Biochemist: This site is a helical surface with mixed demands. Greasy side chains lie between acidic ones, an arginine sits nearby, and a neighbouring helix offers small residues, a histidine and a tyrosine. A binder has to cover the greasy part without leaving charges unanswered. The target is an HPt domain-containing protein from Planctomycetota, and HPt domains typically relay phosphate through a histidine in bacterial signalling. The binder is a nanobody, and each chain is numbered sequentially from its first residue.

Target: MTGTPTKSEPLCSLLGEDPELRDIVELFVEEMAERISSLLDGLNGSDWEGLRRRAHQLKGAAGSYGFPPITDSASRLEEAIRKSHPEGEIRRLVEELVDLCGRAQAAP
Starting nanobody: QVQLVESGGGVVQAGGSLRLSCAASGSTFNIKIMAWYRQAPGNVRRLVAAIITGNGFTNYEDSVRGRFTISRDNAENTVSLQMNSLKPEDTAIYYCNVRRRDSDSAPFESSWGQGTQVTVSS

Co-folded model of the target and the binder:
């Protein structure tokens, strides 16, 4: 997976200004590198059910921690896997989700 | 308004275990995040563990990962913290916290318990 696109901008949580909410959001963001690796490993190993489970969990977590674009991307990935869409589409969606996760920040 | 009652604190020897419990009552509709924080004397209150009610996703502060387990009883609006392999540096007042909101576009409302003391002696 190549890095961020040339115009990538940080994706900031909707919750970033509350100090007590920020620490919860930052803990979530600090785990993103591990989640990115896990998604890529699942894709490379053709572990579609593992990918679907990770997408499902990330969909719920991202919504709770104020990242709607991650929620939306994770939802599309989960659906594509559930409906057995072509591997090329699943790869594209994983790459999109990884890019969004890589840009996540608690606050600007 | 959510009322939170913590229990399970106490004094334990290093290496021992405790289980904290927190029961939420009152306006408990749509609680989204339940968490435990702790505050040692002279320090700021710090996040220990959090759980998302919808899918059970958990997060842990590095110093407790592998030793503490946060869990939730959906039917009772209760969150627990199983604390194993306790160390003297875990000594603190532990606070239960919940976050709720009326809708996905509404701001979160935070509620805090009064705290329960955990003391780990060497």
């Amino acid at each position: 997976m190549t890095g961020t696109p040339t115009k990538s901008e940080p994706l900031c949580s909707l919750l970033g200004e509350d100090p007590e909410l920020r620490d919860i959001v930052e803990l979530f963001v600090e785990e993103m590198a591990e989640r990115i690796s896990s998604l890529l490993d699942g894709l490379n190993g053709s572990d579609w059910e593992g990918l679907r489970r990770r997408a499902h969990q990330l969909k719920g977590a991202a919504g709770s921690y104020g990242f709607p674009p991650i929620t939306d991307s994770a939802s599309r990935l989960e659906e594509a896997i559930r409906k057995s869409h072509p591997e090329g589409e699943i790869r594209r969606l994983v790459e999109e989700l990884v890019d969004l996760c890589g840009r996540a920040q608690a606050a600007p | 308004q959510v009322q939170l009652v913590e229990s399970g604190g106490g004094v334990v020897q290093a290496g021992g275990s405790l289980r904290l419990s927190c029961a939420a009552s009152g306006s408990t509709f749509n609680i989204k995040i339940m968490a435990w924080y702790r505050q040692a004397p002279g320090n700021v209150r710090r996040l220990v563990a959090a759980i998302i009610t919808g899918n059970g996703f958990t997060n842990y502060e590095d110093s407790v990962r592998g030793r503490f387990t946060i869990s939730r009883d959906n039917a009772e609006n209760t969150v627990s913290l199983q604390m194993n392999s306790l160390k003297p540096e875990d000594t603190a007042i532990y606070y239960c916290n919940v976050r709720r909101r009326d809708s996905d576009s509404a701001p979160f409302e935070s509620s805090w318990g009064q705290g329960t003391q955990v003391t780990v002696s060497s």

What should a reader know before the first step?

Structural biologist: The structures and the effects alike are computed: a prediction model judges each interface, and no experiment has confirmed any of it. The starting design is the first current lead, but the model can't place it on the target with confidence. Its contacts are therefore unknown.

Biochemist: Step 1 makes three mutations: glutamine in place of Ile52 and histidine in place of Asn59, both in CDR2, and asparagine in place of Ser110 in CDR3. We have no reliable contacts for the old residues. How does the trio fare?

Structural biologist: It is expected to be a weaker binder, so the start remains the current lead. The new placement is uncertain too. Swapping greasy Ile52 for a polar side chain may cost something, but the three changes can't be separated.

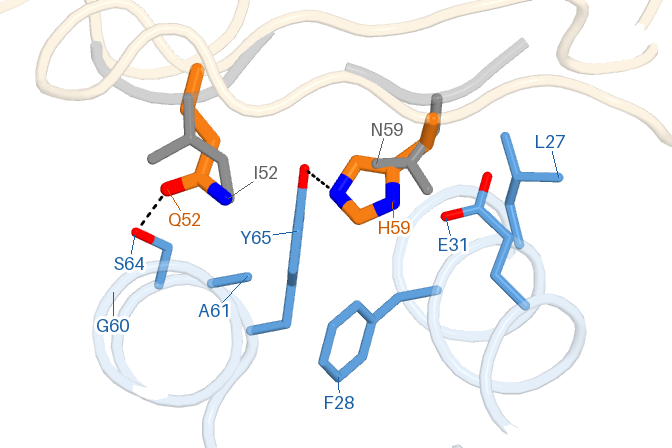
Histidine in place of Asn59 and glutamine in place of Ile52, near Leu27, Phe28, Glu31, Gly60, Ala61, Ser64 and Tyr65; the old side chains are gray, the new ones orange and the target's residues blue. Each close-up shows one of several predicted models, with close polar atoms joined by dashes; a bond that most other predictions lack is treated as absent in the text.

Biochemist: Step 2 puts tyrosine in place of Arg99 in CDR3. The arginine's partners are unknown, but the mutation trades a positive charge for an aromatic ring. What is predicted?

Structural biologist: The predicted effect is negative, and Arg99 stays. No dependable contacts emerge for Tyr99. A likely reason is the lost positive charge, since this face of the target carries several acidic residues.

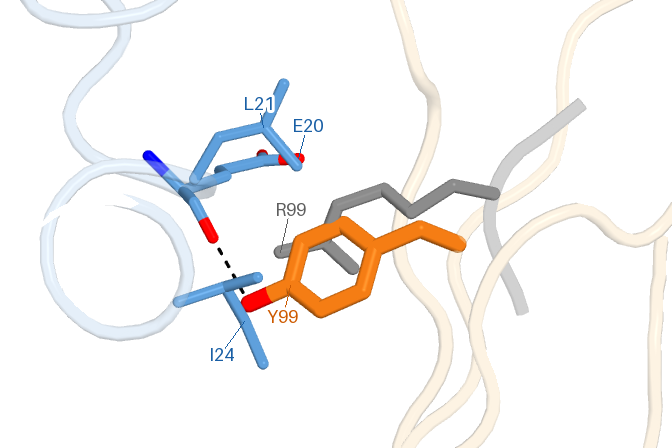
Tyrosine in place of Arg99, with target residues Glu20, Leu21 and Ile24.

Biochemist: Step 3 is subtle: valine in place of Ile33 in CDR1. Both are greasy, and valine is slightly smaller. Where Ile33 rests is still unclear. Does the trim matter?

Structural biologist: Computed binding goes down, so the current lead keeps Ile33. The pose remains unsettled, and the contacts can't explain the drop. Valine's smaller greasy surface is one possible cause.

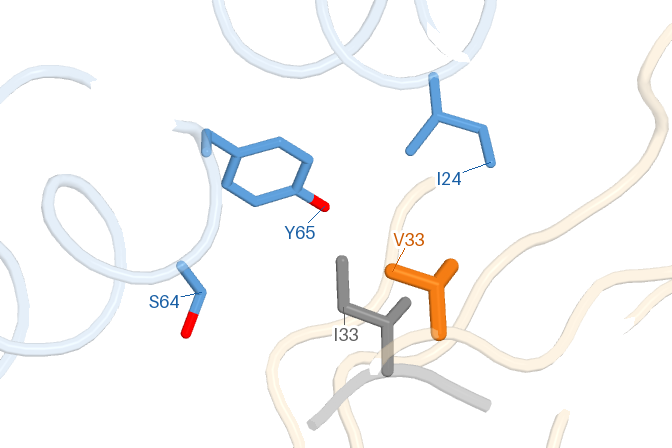
Valine in place of Ile33, with target residues Ile24, Ser64 and Tyr65.

Biochemist: In step 4, valine takes the place of Phe108 in CDR3. That removes an aromatic ring whose neighbours on the target we can't yet name. What follows?

Structural biologist: This mutation is predicted to be deleterious, and Phe108 is retained. The model offers no firm placement for Val108. Valine has much less surface to offer a greasy patch than phenylalanine, which may be the reason.

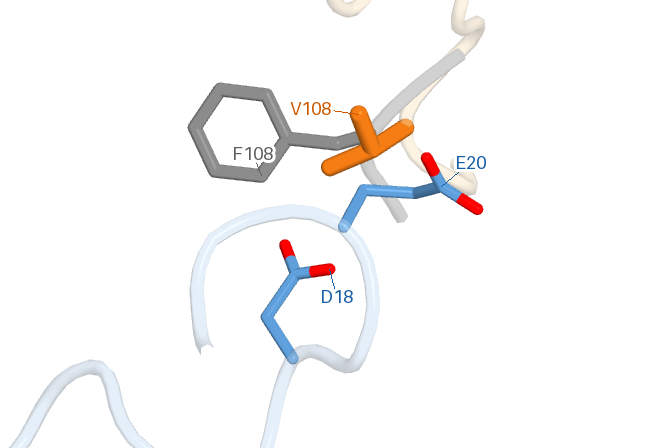
Valine in place of Phe108, with the old binder laid onto the new pose and target residues Asp18 and Glu20 drawn.

Biochemist: Step 5 combines serine in place of Asn55 and isoleucine in place of Asn59, both in CDR2, with lysine in place of Arg101 in CDR3. None of the old residues has a known partner. Is the combination helpful?

Structural biologist: No, it is expected to be a weaker binder, and all three old residues stay. Contacts are again unresolved. Isoleucine can't hydrogen-bond through its side chain as Asn59 could, which might hurt, but the blame can't be assigned within the trio.

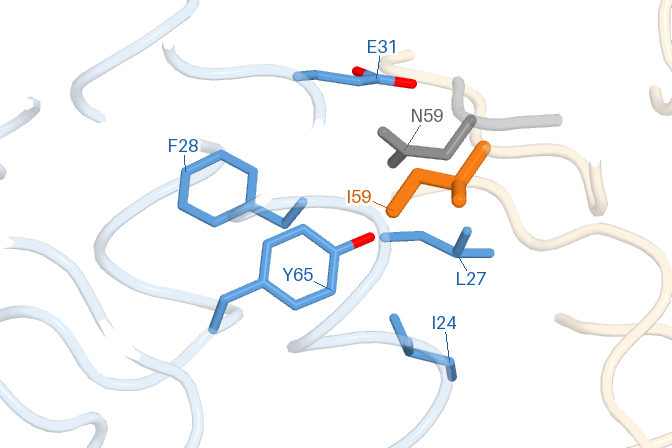
Isoleucine in place of Asn59, with target residues Ile24, Leu27, Phe28, Glu31 and Tyr65.

Biochemist: Step 6 changes Asn59 alone, to aspartate. The size barely changes, but a neutral side chain becomes negative. The asparagine's own contacts are still undetermined. What does the model say?

Structural biologist: The predicted effect is negative, so Asn59 remains in the current lead. Asp59 has no trustworthy contacts either. Repulsion from the target's acidic residues is a reasonable inference.

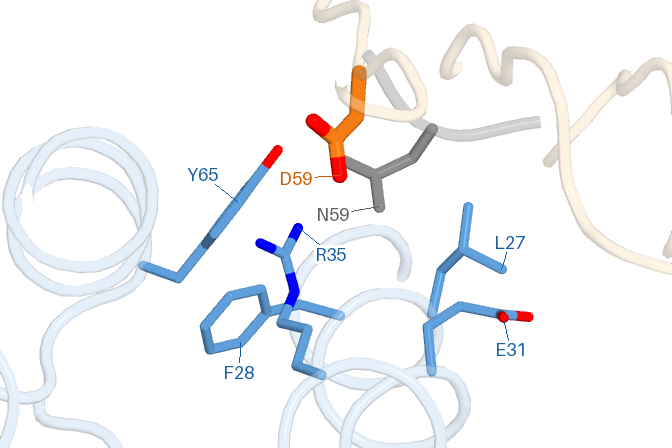
Aspartate in place of Asn59, with target residues Leu27, Phe28, Glu31, Arg35 and Tyr65.

Biochemist: Step 7 tries phenylalanine in place of Asn59, exchanging a compact polar side chain for a large greasy one. The starting contacts are as obscure as before. Does the ring pay its way?

Structural biologist: Computed binding goes down here as well, and asparagine is kept. The pose stays uncertain. Phenylalanine is bulkier and can't form side-chain hydrogen bonds, and either difference could be responsible.

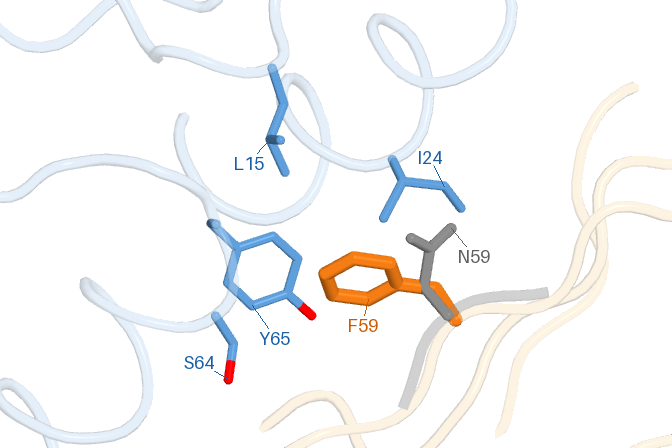
Phenylalanine in place of Asn59, with the old binder laid onto the new pose and target residues Leu15, Ile24, Ser64 and Tyr65 drawn.

Biochemist: Step 8 groups tyrosine in place of Phe57 and arginine in place of Thr58, both in CDR2, with asparagine in place of Arg101 in CDR3. One positive charge appears and another goes. The old contacts are unknown. What is the result?

Structural biologist: The group is predicted to be deleterious, and none of it is carried forward. With no confident contacts and three changes at once, the cause stays open.

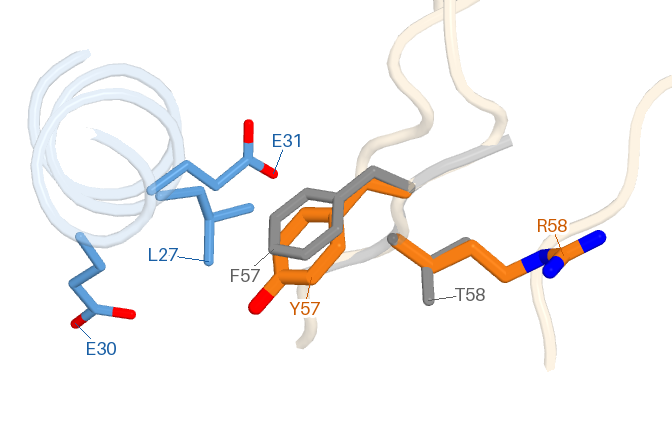
Tyrosine in place of Phe57 and arginine in place of Thr58, with the old binder laid onto the new pose and target residues Leu27, Glu30 and Glu31 drawn.

Biochemist: Step 9 returns to CDR3 with lysine in place of Arg99. The positive charge stays, on a differently shaped side chain. Arg99 still has no assigned contacts. How does lysine compare?

Structural biologist: It is expected to be a much stronger binder and becomes the current lead. The model now places the nanobody confidently. Lys99's side chain hydrogen-bonds to the backbone of the target's Glu20 and lies against Glu20 and Ile24. Both residues are positive, so charge alone can't explain the gain; lysine's slimmer end may fit better.

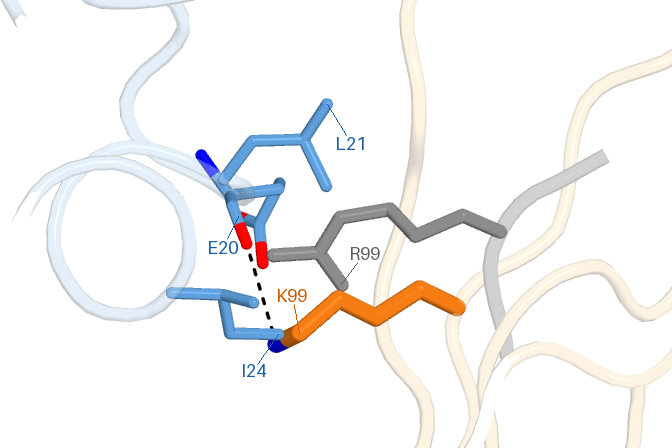
Lysine in place of Arg99, with target residues Glu20, Leu21 and Ile24.

Biochemist: With a confident pose, old contacts can be named. Step 10 puts asparagine in place of Ile33, leucine in place of Ala50 in CDR2, and leucine in place of Phe108. Ile33 and Ala50 both touch the target's Ile24, while Phe108 covers Glu20 and Leu21. What happens?

Structural biologist: Computed binding goes down sharply, and the Lys99 design remains the lead. The confident placement is lost, so there are no new contacts to compare. A polar residue at 33 and a bulkier one at 50 may both disturb the greasy contact with Ile24, but no single change can be blamed.

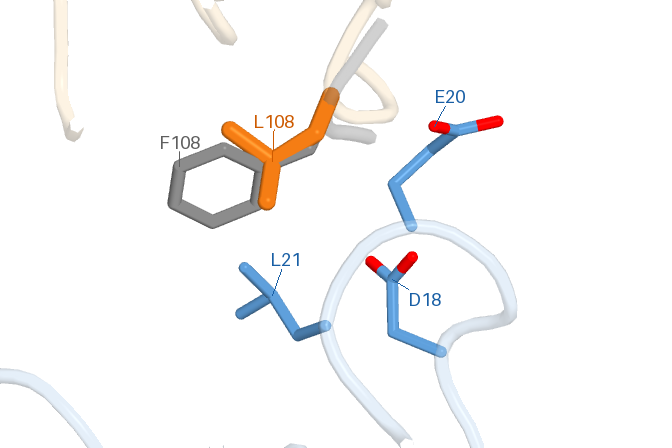
Leucine in place of Phe108, with the variant laid onto the earlier design's pose and target residues Asp18, Glu20 and Leu21 drawn.

Biochemist: Step 11 again puts leucine in place of Ala50, now with proline in place of Lys99 and asparagine in place of Phe108. Ala50 meets Ile24, Lys99 holds Glu20 and Ile24, and Phe108 lies on Glu20 and Leu21. Can the interface take this?

Structural biologist: The predicted effect is strongly negative, and the current lead is unchanged. Once more the model loses its confident placement. Proline can't supply lysine's charge or its side-chain hydrogen bond, a plausible contributor, though the mutations came together.

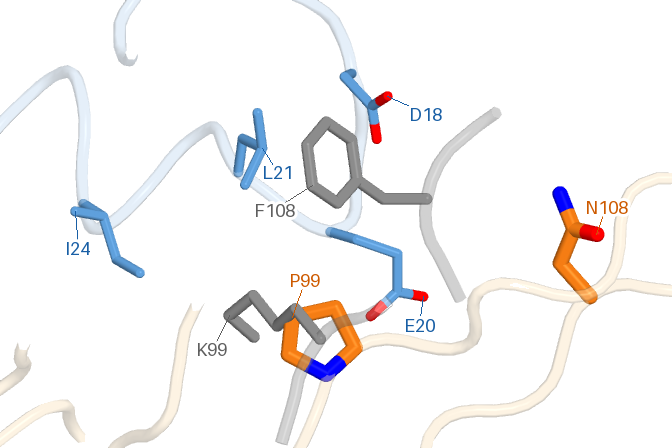
Asparagine in place of Phe108 and proline in place of Lys99, with the variant laid onto the earlier design's pose and target residues Asp18, Glu20, Leu21 and Ile24 drawn.

Biochemist: Step 12 sets valine in place of Phe57, asparagine in place of Lys99 and methionine in place of Phe108. Phe57 covers Phe28, Arg35, Ala61 and Tyr65 on the target; the other two keep the contacts just described. What is the forecast?

Structural biologist: It is expected to be a far weaker binder, so all three old residues stay. No reliable pose survives. The trio gives up two aromatic rings and a positive charge, which probably matters, but their separate shares are unknown.

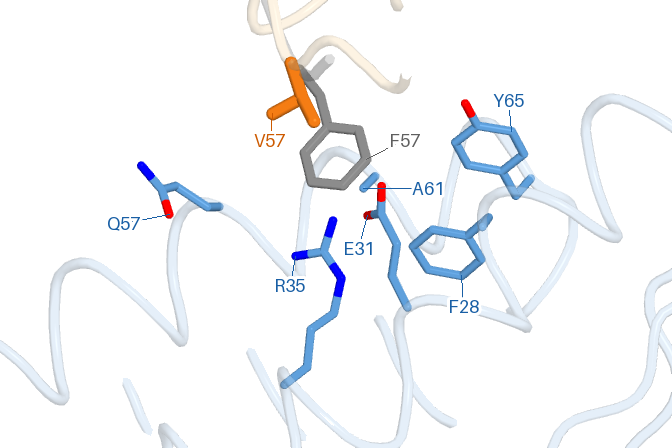
Valine in place of Phe57, with target residues Phe28, Glu31, Arg35, Gln57, Ala61 and Tyr65.

Biochemist: Step 13 is a single mutation in CDR2, lysine in place of Thr58. The threonine sits at the edge, only just within reach of the target's Glu31 and Arg35. Does a positive charge change the picture?

Structural biologist: It is predicted to be neutral, and Thr58 stays in the lead. Lys58 comes only marginally near Glu31, so the added charge seems to find no firm partner.

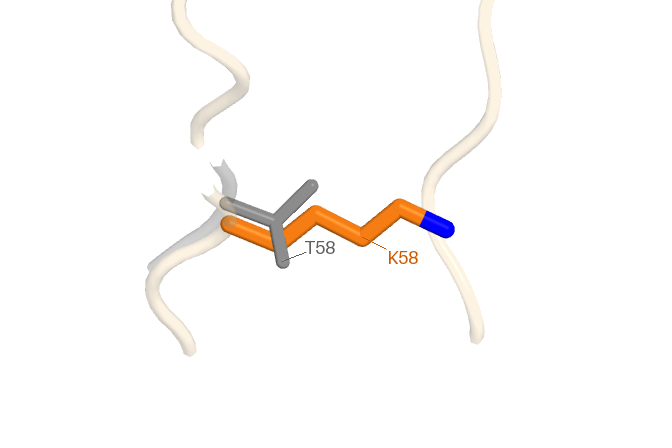
Lysine in place of Thr58, with no target residue close enough to be drawn.

Biochemist: Step 14 changes CDR2 in three places: proline for Ile52, aspartate for Asn55 and tyrosine for Phe57. Ile52 rests on Ser64 and Tyr65. Asn55 touches Gly60 and hydrogen-bonds to its backbone. Phe57 keeps its contacts with Phe28, Arg35, Ala61 and Tyr65. How does the set perform?

Structural biologist: The set is predicted to be beneficial and becomes the current lead. Pro52 lies on Ala61 and Tyr65, and its backbone hydrogen-bonds to Ser64. Asp55 moves against His56. Tyr57 keeps Phe28, Arg35 and Ala61, adds Gln57 and Leu58, and hydrogen-bonds to Arg35. Elsewhere, Ile33 shifts from Ile24 to Tyr65, and Thr58's backbone gains a hydrogen bond to Arg35. Tyrosine's hydroxyl probably helps by adding polarity to an aromatic ring, but the gain belongs to the set.

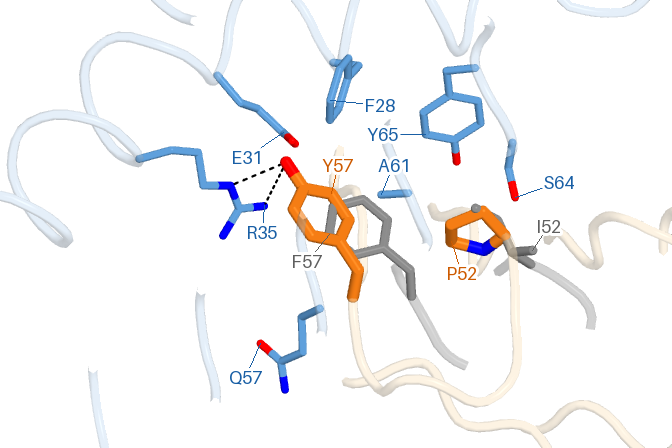
Tyrosine in place of Phe57 and proline in place of Ile52, with target residues Phe28, Glu31, Arg35, Gln57, Ala61, Ser64 and Tyr65.

Biochemist: Step 15 isolates position 55, with serine in place of Asp55. The aspartate lies against the target's His56. What does the smaller, neutral side chain do?

Structural biologist: Computed binding goes down, so Asp55 is kept. Ser55 leaves His56 for Gly60. Tyr57 gains a hydrogen bond to Glu31 but loses Leu58, and Thr58's backbone loses its bond to Arg35. Aspartate's negative charge may suit the neighbourhood of His56 better.

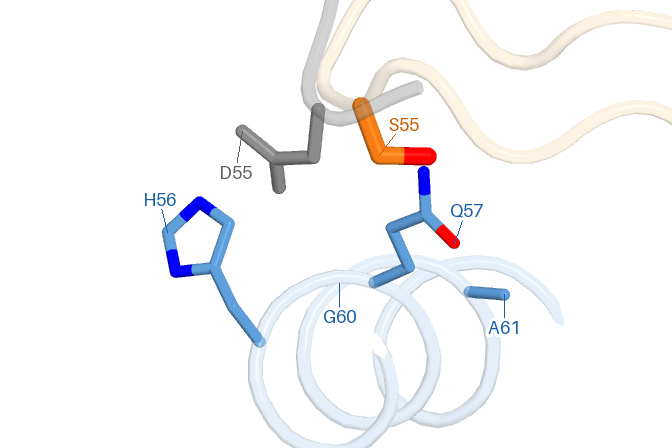
Serine in place of Asp55, with target residues His56, Gln57, Gly60 and Ala61.

Biochemist: Step 16 places threonine at Asn59. The asparagine touches Leu27, Glu31 and Tyr65, and hydrogen-bonds to the latter two. Threonine is also small and polar. Is it an adequate substitute?

Structural biologist: It is expected to be a weaker binder, and Asn59 stays. Thr59 keeps only Leu27, losing both hydrogen bonds, and Asp55 loses His56. Threonine's shorter polar group probably can't serve both partners.

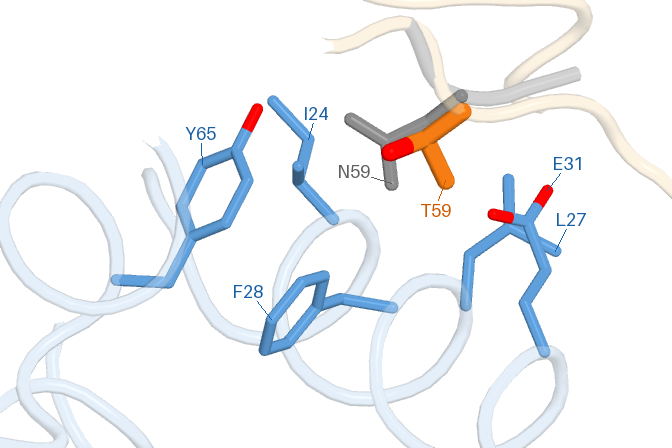
Threonine in place of Asn59, with target residues Ile24, Leu27, Phe28, Glu31 and Tyr65.

Biochemist: Step 17 goes to CDR3, with histidine in place of Ser110. The serine hydrogen-bonds to the target's Glu20. What does the larger ring do there?

Structural biologist: The predicted effect is positive, and this design takes the lead. His110 hydrogen-bonds to Asp18 and covers Glu20 and Leu21. In exchange, Lys99 no longer lies on Glu20, and Phe108 gives up Asp18 and Glu20. Histidine's larger, polar ring probably reaches more of this acidic edge than serine could.

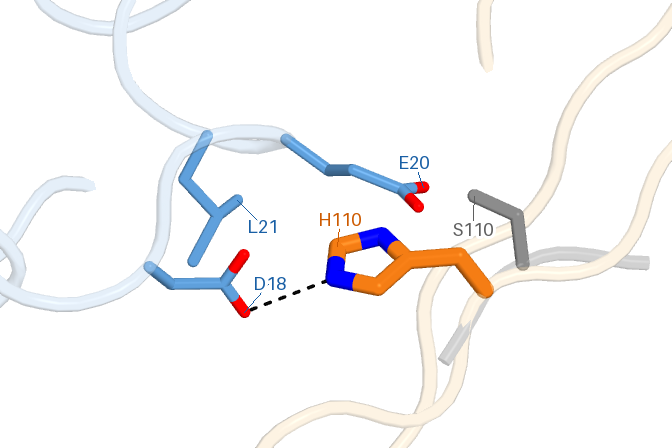
Histidine in place of Ser110, with target residues Asp18, Glu20 and Leu21.

Biochemist: That was the last step. Which design is the overall best?

Structural biologist: The one from step 17. Compared with the start, it carries Pro52, Asp55, Tyr57, Lys99 and His110, and it is expected to be a far stronger binder, with a confident computed interface.

Final nanobody: QVQLVESGGGVVQAGGSLRLSCAASGSTFNIKIMAWYRQAPGNVRRLVAAIPTGDGYTNYEDSVRGRFTISRDNAENTVSLQMNSLKPEDTAIYYCNVKRRDSDSAPFEHSWGQGTQVTVSS

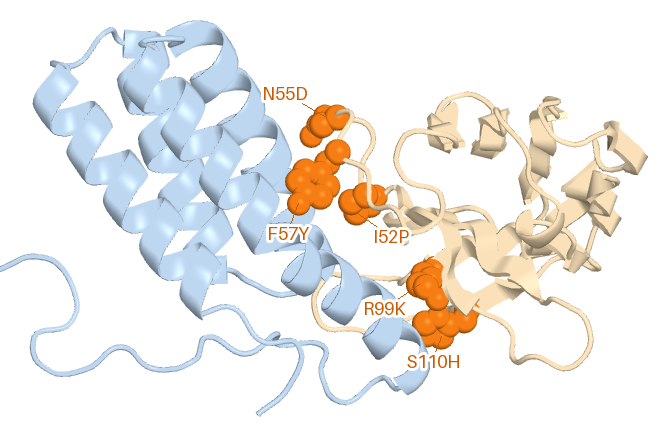
The whole final complex, with the target in pale blue, the binder in pale orange, and the side chains that differ from the start as orange spheres.

Biochemist: So what does this target want from a binder?

Structural biologist: In CDR3, the predictions favor lysine at 99, where its side chain bonds to Glu20's backbone; arginine and tyrosine fare worse. They favor phenylalanine at 108, now on Leu15 and Leu21. Valine alone is worse there, and the other replacements failed only in groups. Histidine at 110 beats serine beside Asp18.

Biochemist: And CDR1 and CDR2?

Structural biologist: Keep isoleucine at 33, since even valine costs something. Small alanine at 50 looks sensible beside Ile24, though leucine was tried only in failing groups. Asparagine at 59 is the most tested choice: aspartate, phenylalanine and threonine each lose alone. Aspartate at 55 beats serine near His56. Proline at 52 and tyrosine at 57 arrived in a helpful set, so their own worth is unproven; tyrosine also appeared in a losing group. Position 58 tolerates threonine or lysine.

Biochemist: What about the framework?

Structural biologist: Tyr37 bonds to Asp23, Leu47 covers Asp23, Ile24 and Leu27, and Arg65 forms a salt bridge with Glu31. None was varied, so their importance is only inferred. Overall, the predictions favor greasy or aromatic side chains over the hydrophobic patch, with positive or hydrogen-bonding groups for its acidic rim. They advise against trimming Phe108, giving up the charge at 99, or putting a negative or greasy side chain at 59.